The target is the bacterial NADH-quinone oxidoreductase subunit I: MEKESTTKTPPKIKGEVFIKKERCKGCGFCIQFCPSKVLAFSKEFNEKGYHFPEAVNPDACIGCNLCGLYCPDFAIFSVREKKSK

The starting binder is a nanobody, numbered sequentially along its chain: QVQLVESGGGLVQAGGSLRLSCAASGLTSSILIEGWFRQAPGKEREFVAAIARDGGTAYADSVKGRFTISRDNSKNTQYLQMNSLKPEDTAVYYCAALERYGYYYYGGILYWGQGTQVTVSS

The two are predicted to dock like this:
């Protein structure tokens, strides 16, 4: 059997991202610098007329908060959470 | 306070190269990202490339492998090397810098340059 190693998921830090879409002015830094590719622009516009980020791969978030650090509008941030299981 | 001045734009034949420079003054240690956006007539401004303070880089898919962003810390200048230029790269290119005001003030200010025209002819 060529698959001898078990891909056991080691304990990993999971995070959760929070998006306040109406603050966003569409710069895209959160999307571009997300190491886990959690985010993409919505096809919708917020009330200011900007595309805003959405979590298209939320299970990949590690809670590093680069999105919050790099957001000029405080429209997004993430936090770490304990692995629940 | 922070001022960004682009240079290096111009007219170039398809397949050619250009190097854009963005010289910054008034920068503080709180500048976290420097980068480039572009806007063609009738289109929305779009992200091109950026470099974070920690050295991480990001590129739009349309420019990956052709454009390279870099910094010269001694000159407070960042560069965009543009190779294999195509007519669809024609746009006004804007440099940008993100300044953060510390932990009391989530968010920050995104400063913009005046823009430099890049025209790629067939």
């Amino acid at each position: 059997m060529e698959k001898e190693s078990t891909t056991k998921t080691p304990p990993k830090i999971k995070g959760e991202v929070f998006i306040k879409k109406e603050r966003c002015k569409g710069c895209g830094f959160c999307i571009q610098f997300c190491p886990s590719k959690v985010l993409a622009f919505s096809k919708e516009f917020n009330e200011k007329g900007y595309h805003f980020p959405e979590a298209v791969n939320p299970d990949a978030c590690i809670g590093c908060n680069l999105c919050g650090l790099y957001c000029p509008d405080f429209a997004i941030f993430s936090v770490r959470e304990k692995k629940s299981k | 306070q922070v001022q960004l001045v682009e240079s290096g734009g111009g007219l170039v034949q398809a397949g050619g190269s250009l190097r854009l420079s963005c010289a910054a003054s008034g920068l503080t240690s709180s500048i976290l990202i420097e980068g480039w956006f572009r806007q063609a007539p009738g289109k929305e401004r779009e992200f091109v490339a950026a470099i974070a303070r920690d050295g991480g880089t990001a590129y739009a898919d349309s420019v990956k492998g052709r454009f390279t962003i870099s910094r010269d810390n001694s000159k407070n200048t960042q560069y965009l090397q543009m190779n294999s230029l195509k007519p669809e790269d024609t746009a006004v290119y804007y440099c940008a810098a993100l300044e953060r005001y510390g932990y009391y003030y989530y968010g920050g200010i995104l400063y913009w340059g005046q823009g430099t025209q890049v025209t790629v002819s067939s």

All structures and substitution effects were inferred from a model's predictions of the interface, not measured.

## Mutant 1: G56->R

G56->R, in CDR2, was predicted to stabilize the complex. Glycine had only grazed target F33, whereas the longer arginine also reached L66 and Y70, though lightly. Binder G107 gained a backbone hydrogen bond with target G68, so the benefit may have been partly indirect. This mutant became the current lead.

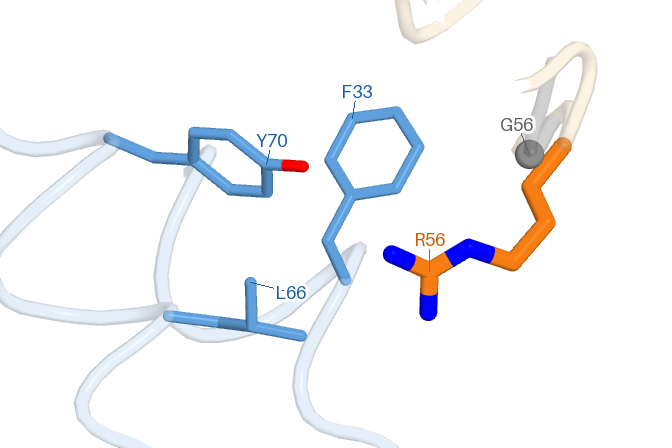
G56->R near target F33, L66 and Y70, with the old side chain gray, the new one orange and target residues blue. These views use one predicted model apiece and draw its polar contacts as dashes; the discussion ignores those that don't recur across predictions.

## Mutant 2: A52->T + I109->K

Together, A52->T + I109->K were predicted to stabilize the complex, and both were carried forward. In CDR2, threonine kept alanine's contact with target F33 and added Y70, which binder L32 stopped touching. CDR3 position 109 made no lasting contact with either side chain. Threonine's extra bulk may have filled space beside the rings, but neither substitution was tested alone.

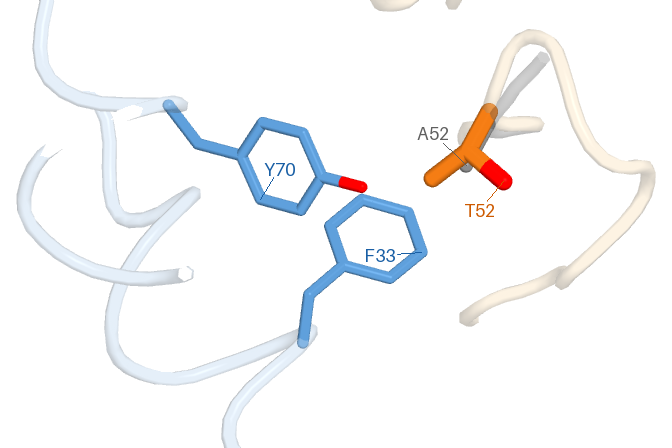
A52->T beside target F33 and Y70.

## Mutant 3: I33->Y + G107->Y

The pair I33->Y + G107->Y was predicted to destabilize the complex severely. Binder I33, in CDR1, had nestled against target F29, F33 and Y70, while the glycine in CDR3 had no steady contact. The model could not place this mutant reliably, and either new ring might have caused crowding.

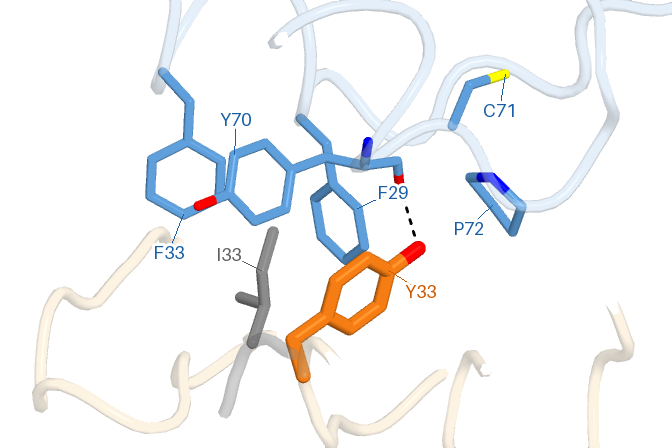
I33->Y with target F29, F33, Y70, C71 and P72.

## Mutant 4: I33->G

I33->G alone was predicted to destabilize the complex greatly, and no dependable binding arrangement emerged. Removing the side chain presumably took away the hydrophobic surface that had met the three target rings.

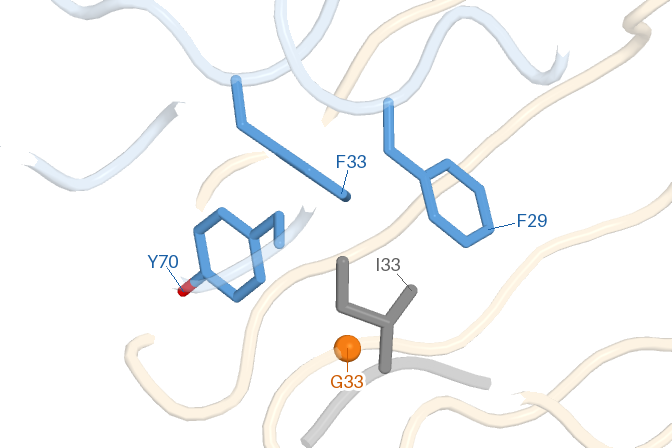
I33->G facing target F29, F33 and Y70.

## Mutant 5: I33->F

With I33->F, strong destabilization was predicted, and the binder's placement was again uncertain. Phenylalanine is hydrophobic like isoleucine, but its broad, rigid ring probably did not fit among target F29, F33 and Y70. Shape seemed to matter as well as hydrophobicity.

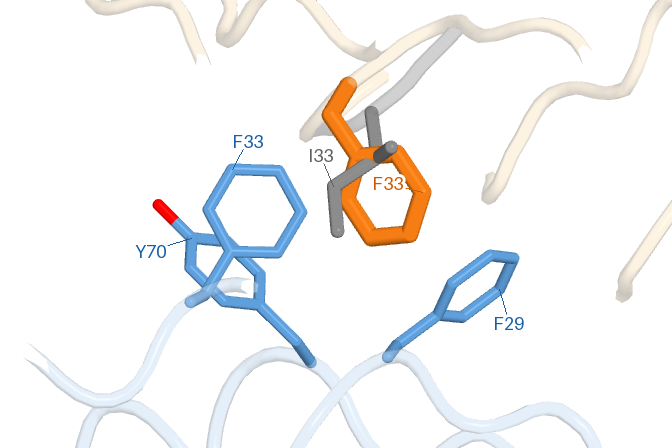
I33->F among target F29, F33 and Y70.

## Mutant 6: R53->S

R53->S, in CDR2, was predicted to stabilize the complex and gave the new current lead. Neither arginine nor serine held a contact with the target, so local interactions did not explain the gain. Elsewhere, binder framework residue R45 formed a hydrogen bond to the backbone of target K25.

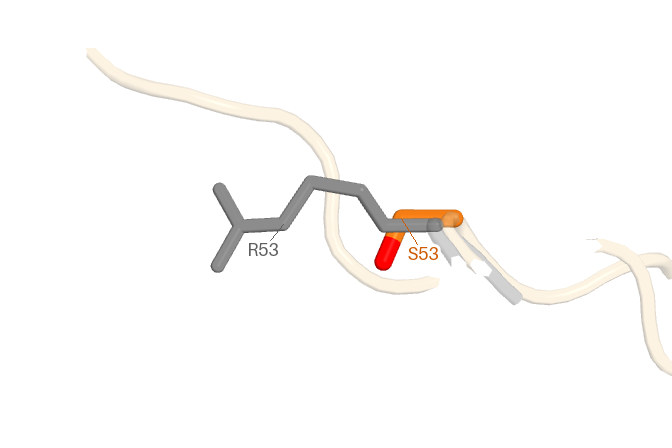
R53->S, with no target residue close enough to be drawn.

## Mutant 7: T52->D

Predicted stability fell with T52->D. Aspartate still touched target F33 and Y70 and added a hydrogen bond to Y70. However, binder R56 lost the hydrogen bond it had by then formed with that tyrosine, and leaned against target F33 instead. The exchange of partners, plus the cost of partly burying a charge, may explain the loss.

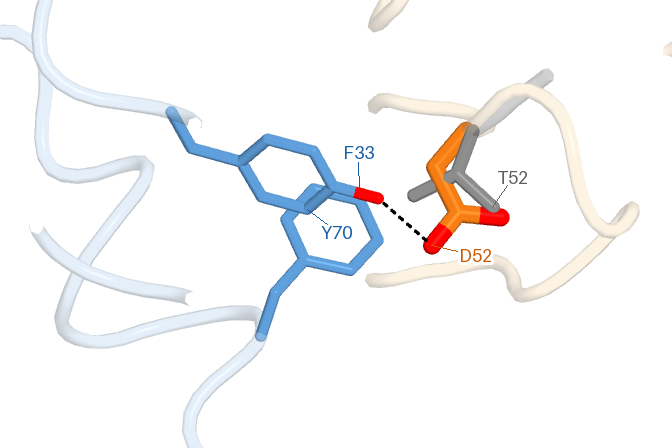
T52->D beside target F33 and Y70.

## Mutant 8: T52->L + Y105->D

T52->L + Y105->D was predicted to destabilize the complex. Leucine met the same target residues as threonine, F33 and Y70, and CDR3 position 105 had no regular target contact before or after. The contacts therefore did not show which substitution was responsible.

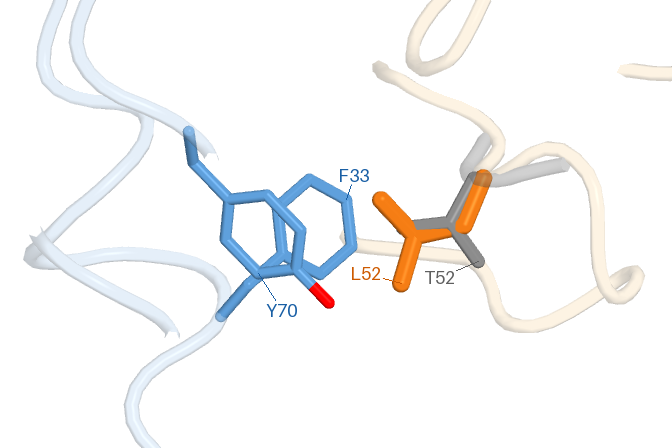
T52->L against target F33 and Y70.

## Mutant 9: A58->H + L98->W

Combining A58->H + L98->W was predicted to destabilize the complex markedly. Binder A58, in CDR2, had rested against target F33, and L98, in CDR3, against F29, Y70 and P72. Both replacements were bulkier and could have overfilled these spaces, but the modelled placement was too uncertain to tell.

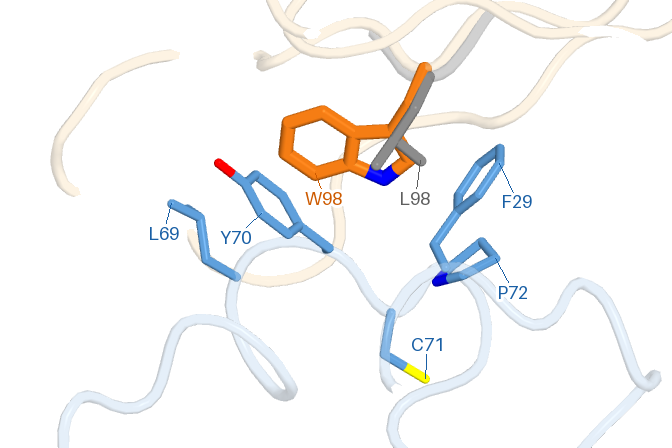
L98->W laid onto the current lead's pose, with target F29, L69, Y70, C71 and P72.

## Mutant 10: I33->M

I33->M was predicted to destabilize the complex, though less than glycine or phenylalanine had. Methionine retained all three aromatic partners, but binder L98 lost contact with target F29. A flexible, unbranched chain may have supported the neighboring packing less well than isoleucine did.

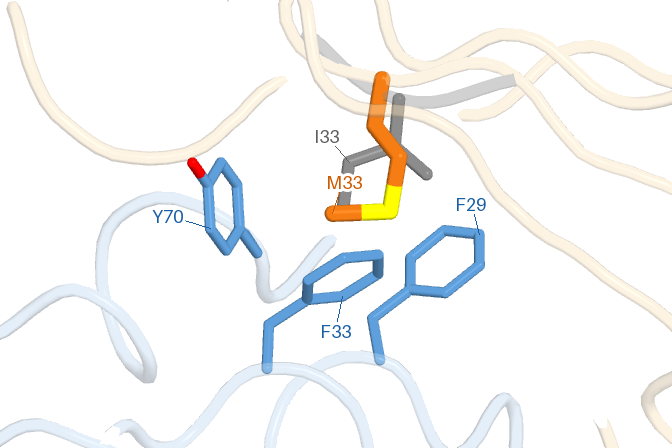
I33->M among target F29, F33 and Y70.

## Mutant 11: A50->L + L98->Y

A large destabilization was predicted for A50->L + L98->Y. In CDR2, leucine extended alanine's contact with target F33 to F29 and Q32. Tyrosine kept the partners of binder L98, added target C71 and hydrogen-bonded to the backbone of L69 and C71. Binder R100 and G108 also gained contacts.

Meanwhile, framework residues F37, E44 and R45 lost their contacts with target C27, F45 and K25, respectively. Extra bulk in the center may have levered the framework away, outweighing the new interactions.

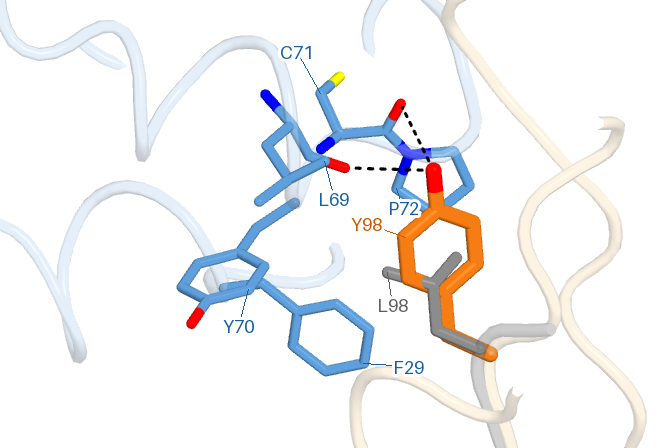
L98->Y with target F29, L69, Y70, C71 and P72.

## Mutant 12: I33->S

I33->S was predicted to destabilize the complex sharply, leaving no trustworthy binding geometry. Small, polar serine probably could not replace isoleucine's hydrophobic contact with the target's aromatic cluster, echoing the glycine result.

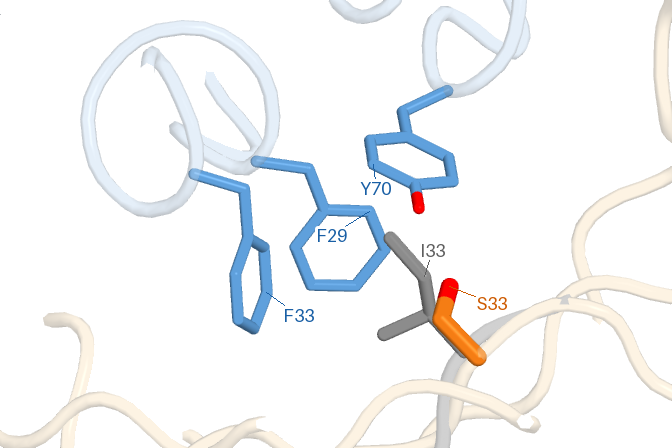
I33->S laid onto the current lead's pose, with target F29, F33 and Y70.

## Mutant 13: L98->P

For L98->P, the prediction was a heavily destabilized complex. Proline kept target F29 and P72 but no longer reached Y70. Binder G108 and K109 gained backbone hydrogen bonds with target P72, and A50 now touched F29. In exchange, binder G107 lost its backbone bond with target L69, Y101 left F74, and E44 left F45. Proline's constrained backbone may have reshaped CDR3.

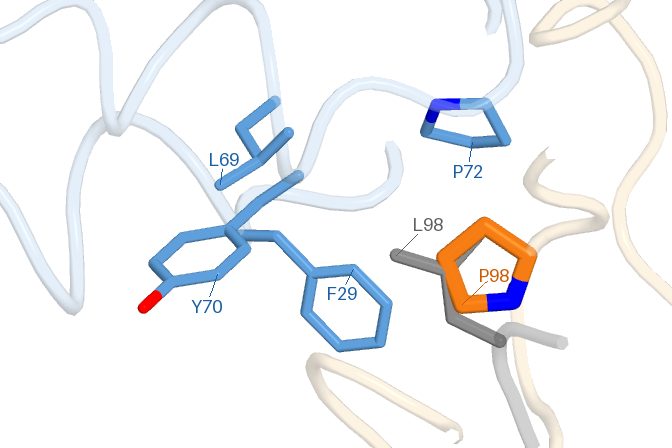
L98->P near target F29, L69, Y70 and P72.

## Mutant 14: A50->T

A50->T was predicted to destabilize the complex considerably. Alanine's methyl group had lain against target F33, and with threonine the model found no convincing placement. The site probably had little room for a branched side chain, consistent with the earlier mutant carrying leucine here.

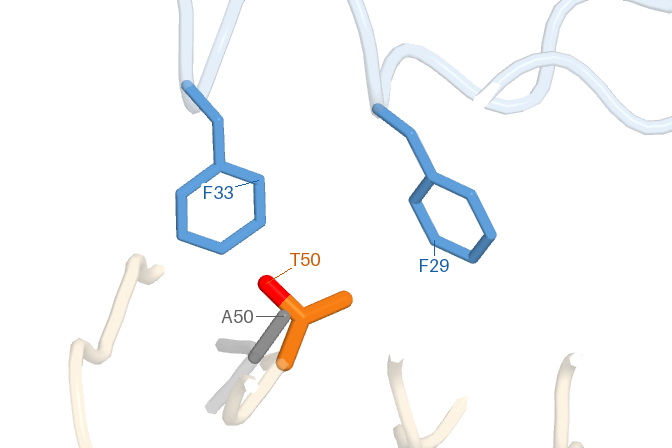
A50->T near target F29 and F33.

## Mutant 15: Y105->I

Y105->I left predicted stability essentially unchanged, and the current lead was retained. Neither side chain engaged the target consistently, which suggested that this CDR3 position did not need an aromatic ring.

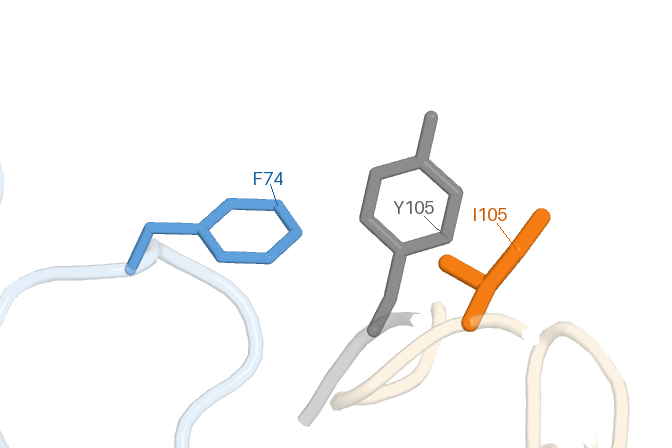
Y105->I with target F74.

## Mutant 16: R56->G + Y101->E

R56->G + Y101->E was predicted to destabilize the complex substantially. Glycine gave up arginine's hydrogen bond to target Y70 and only brushed F33. In CDR3, glutamate scarcely reached target F74, where tyrosine had made a firm contact. Binder R45 also lost its bond to target K25. The result agreed with arginine's earlier benefit, although both substitutions could have contributed.

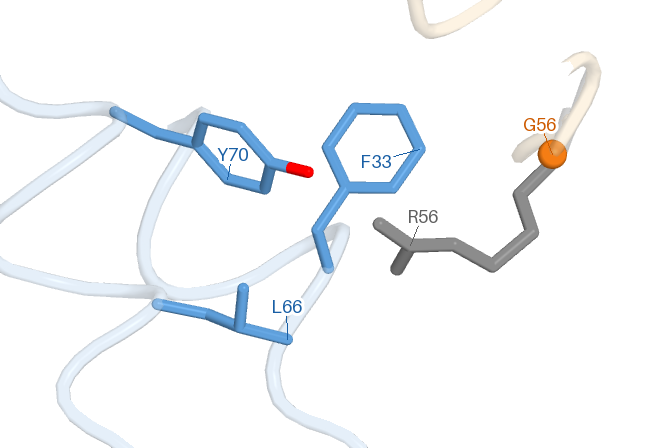
R56->G near target F33, L66 and Y70.

## Mutant 17: I33->L + Y101->E

The complex was predicted to be destabilized by I33->L + Y101->E. Leucine preserved contact with target F29, F33 and Y70, but binder L98 lost F29, as it had with methionine. Glutamate did not hold target F74. Either loss could have mattered. The penalty was smaller than in the previous mutant, suggesting that removing R56 had added to the damage there.

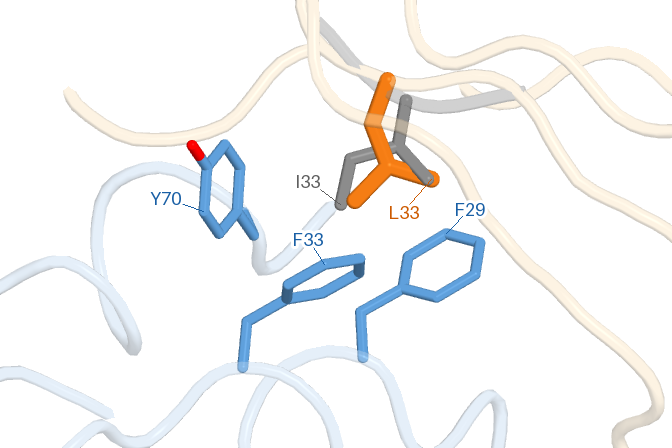
I33->L among target F29, F33 and Y70.

## Mutant 18: T52->Q

T52->Q was predicted to destabilize the complex greatly. Like aspartate, glutamine kept contact with target F33 and Y70 and hydrogen-bonded to Y70, while binder R56 lost its own bond to that residue. Binder R45 also let go of target K25. Because glutamine is neutral, charge alone could not explain both results, and competition with R56 was a plausible shared cause.

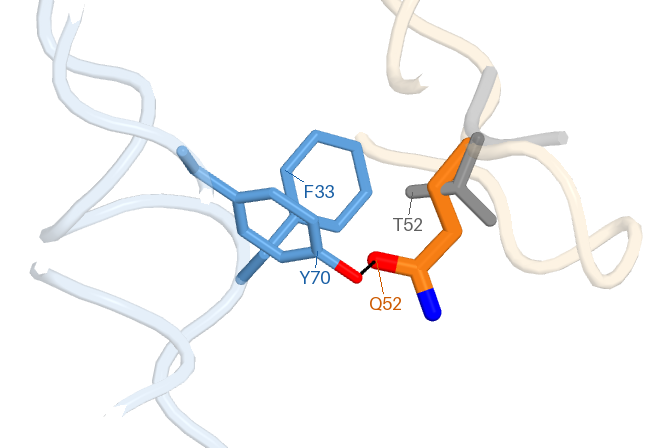
T52->Q beside target F33 and Y70.

## What the predictions favor

The best design was mutant 6, carrying G56->R + A52->T + I109->K + R53->S. Its interface was modelled with confidence and predicted to be far more stable than the starting one.

Final sequence: QVQLVESGGGLVQAGGSLRLSCAASGLTSSILIEGWFRQAPGKEREFVAAITSDGRTAYADSVKGRFTISRDNSKNTQYLQMNSLKPEDTAVYYCAALERYGYYYYGGKLYWGQGTQVTVSS

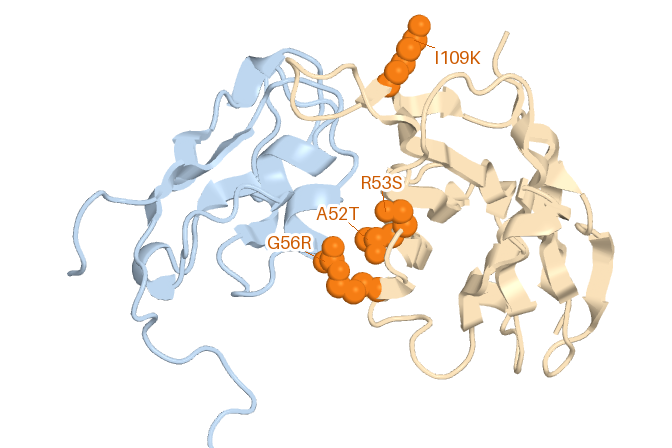
The final complex, with the target pale blue, the binder pale orange and side chains that differ from the start as orange spheres.

The predictions favor closely fitted hydrophobic side chains against target F29, F33, Y70 and P72. These came from binder I33 and L98, supported by L110 and by framework F37 and F47. Isoleucine did best at position 33, leucine at 98, and small alanines at 50 and 58, although 58 was changed only in a pair.

Around this core, they favor compact threonine at binder position 52, arginine at 56 to hydrogen-bond with target Y70, and serine over arginine at 53. Also worth preserving, though never tested in isolation, are binder Y101 against target F74, the G107 backbone bonds to G68 and L69, and the contacts of framework E44 and R45 with target F45, H51 and K25.

The predictions argue against aromatic, tiny or polar residues at binder position 33, proline at 98, added bulk at 50, 58 or 98, and side chains at 52 that displace R56 from target Y70.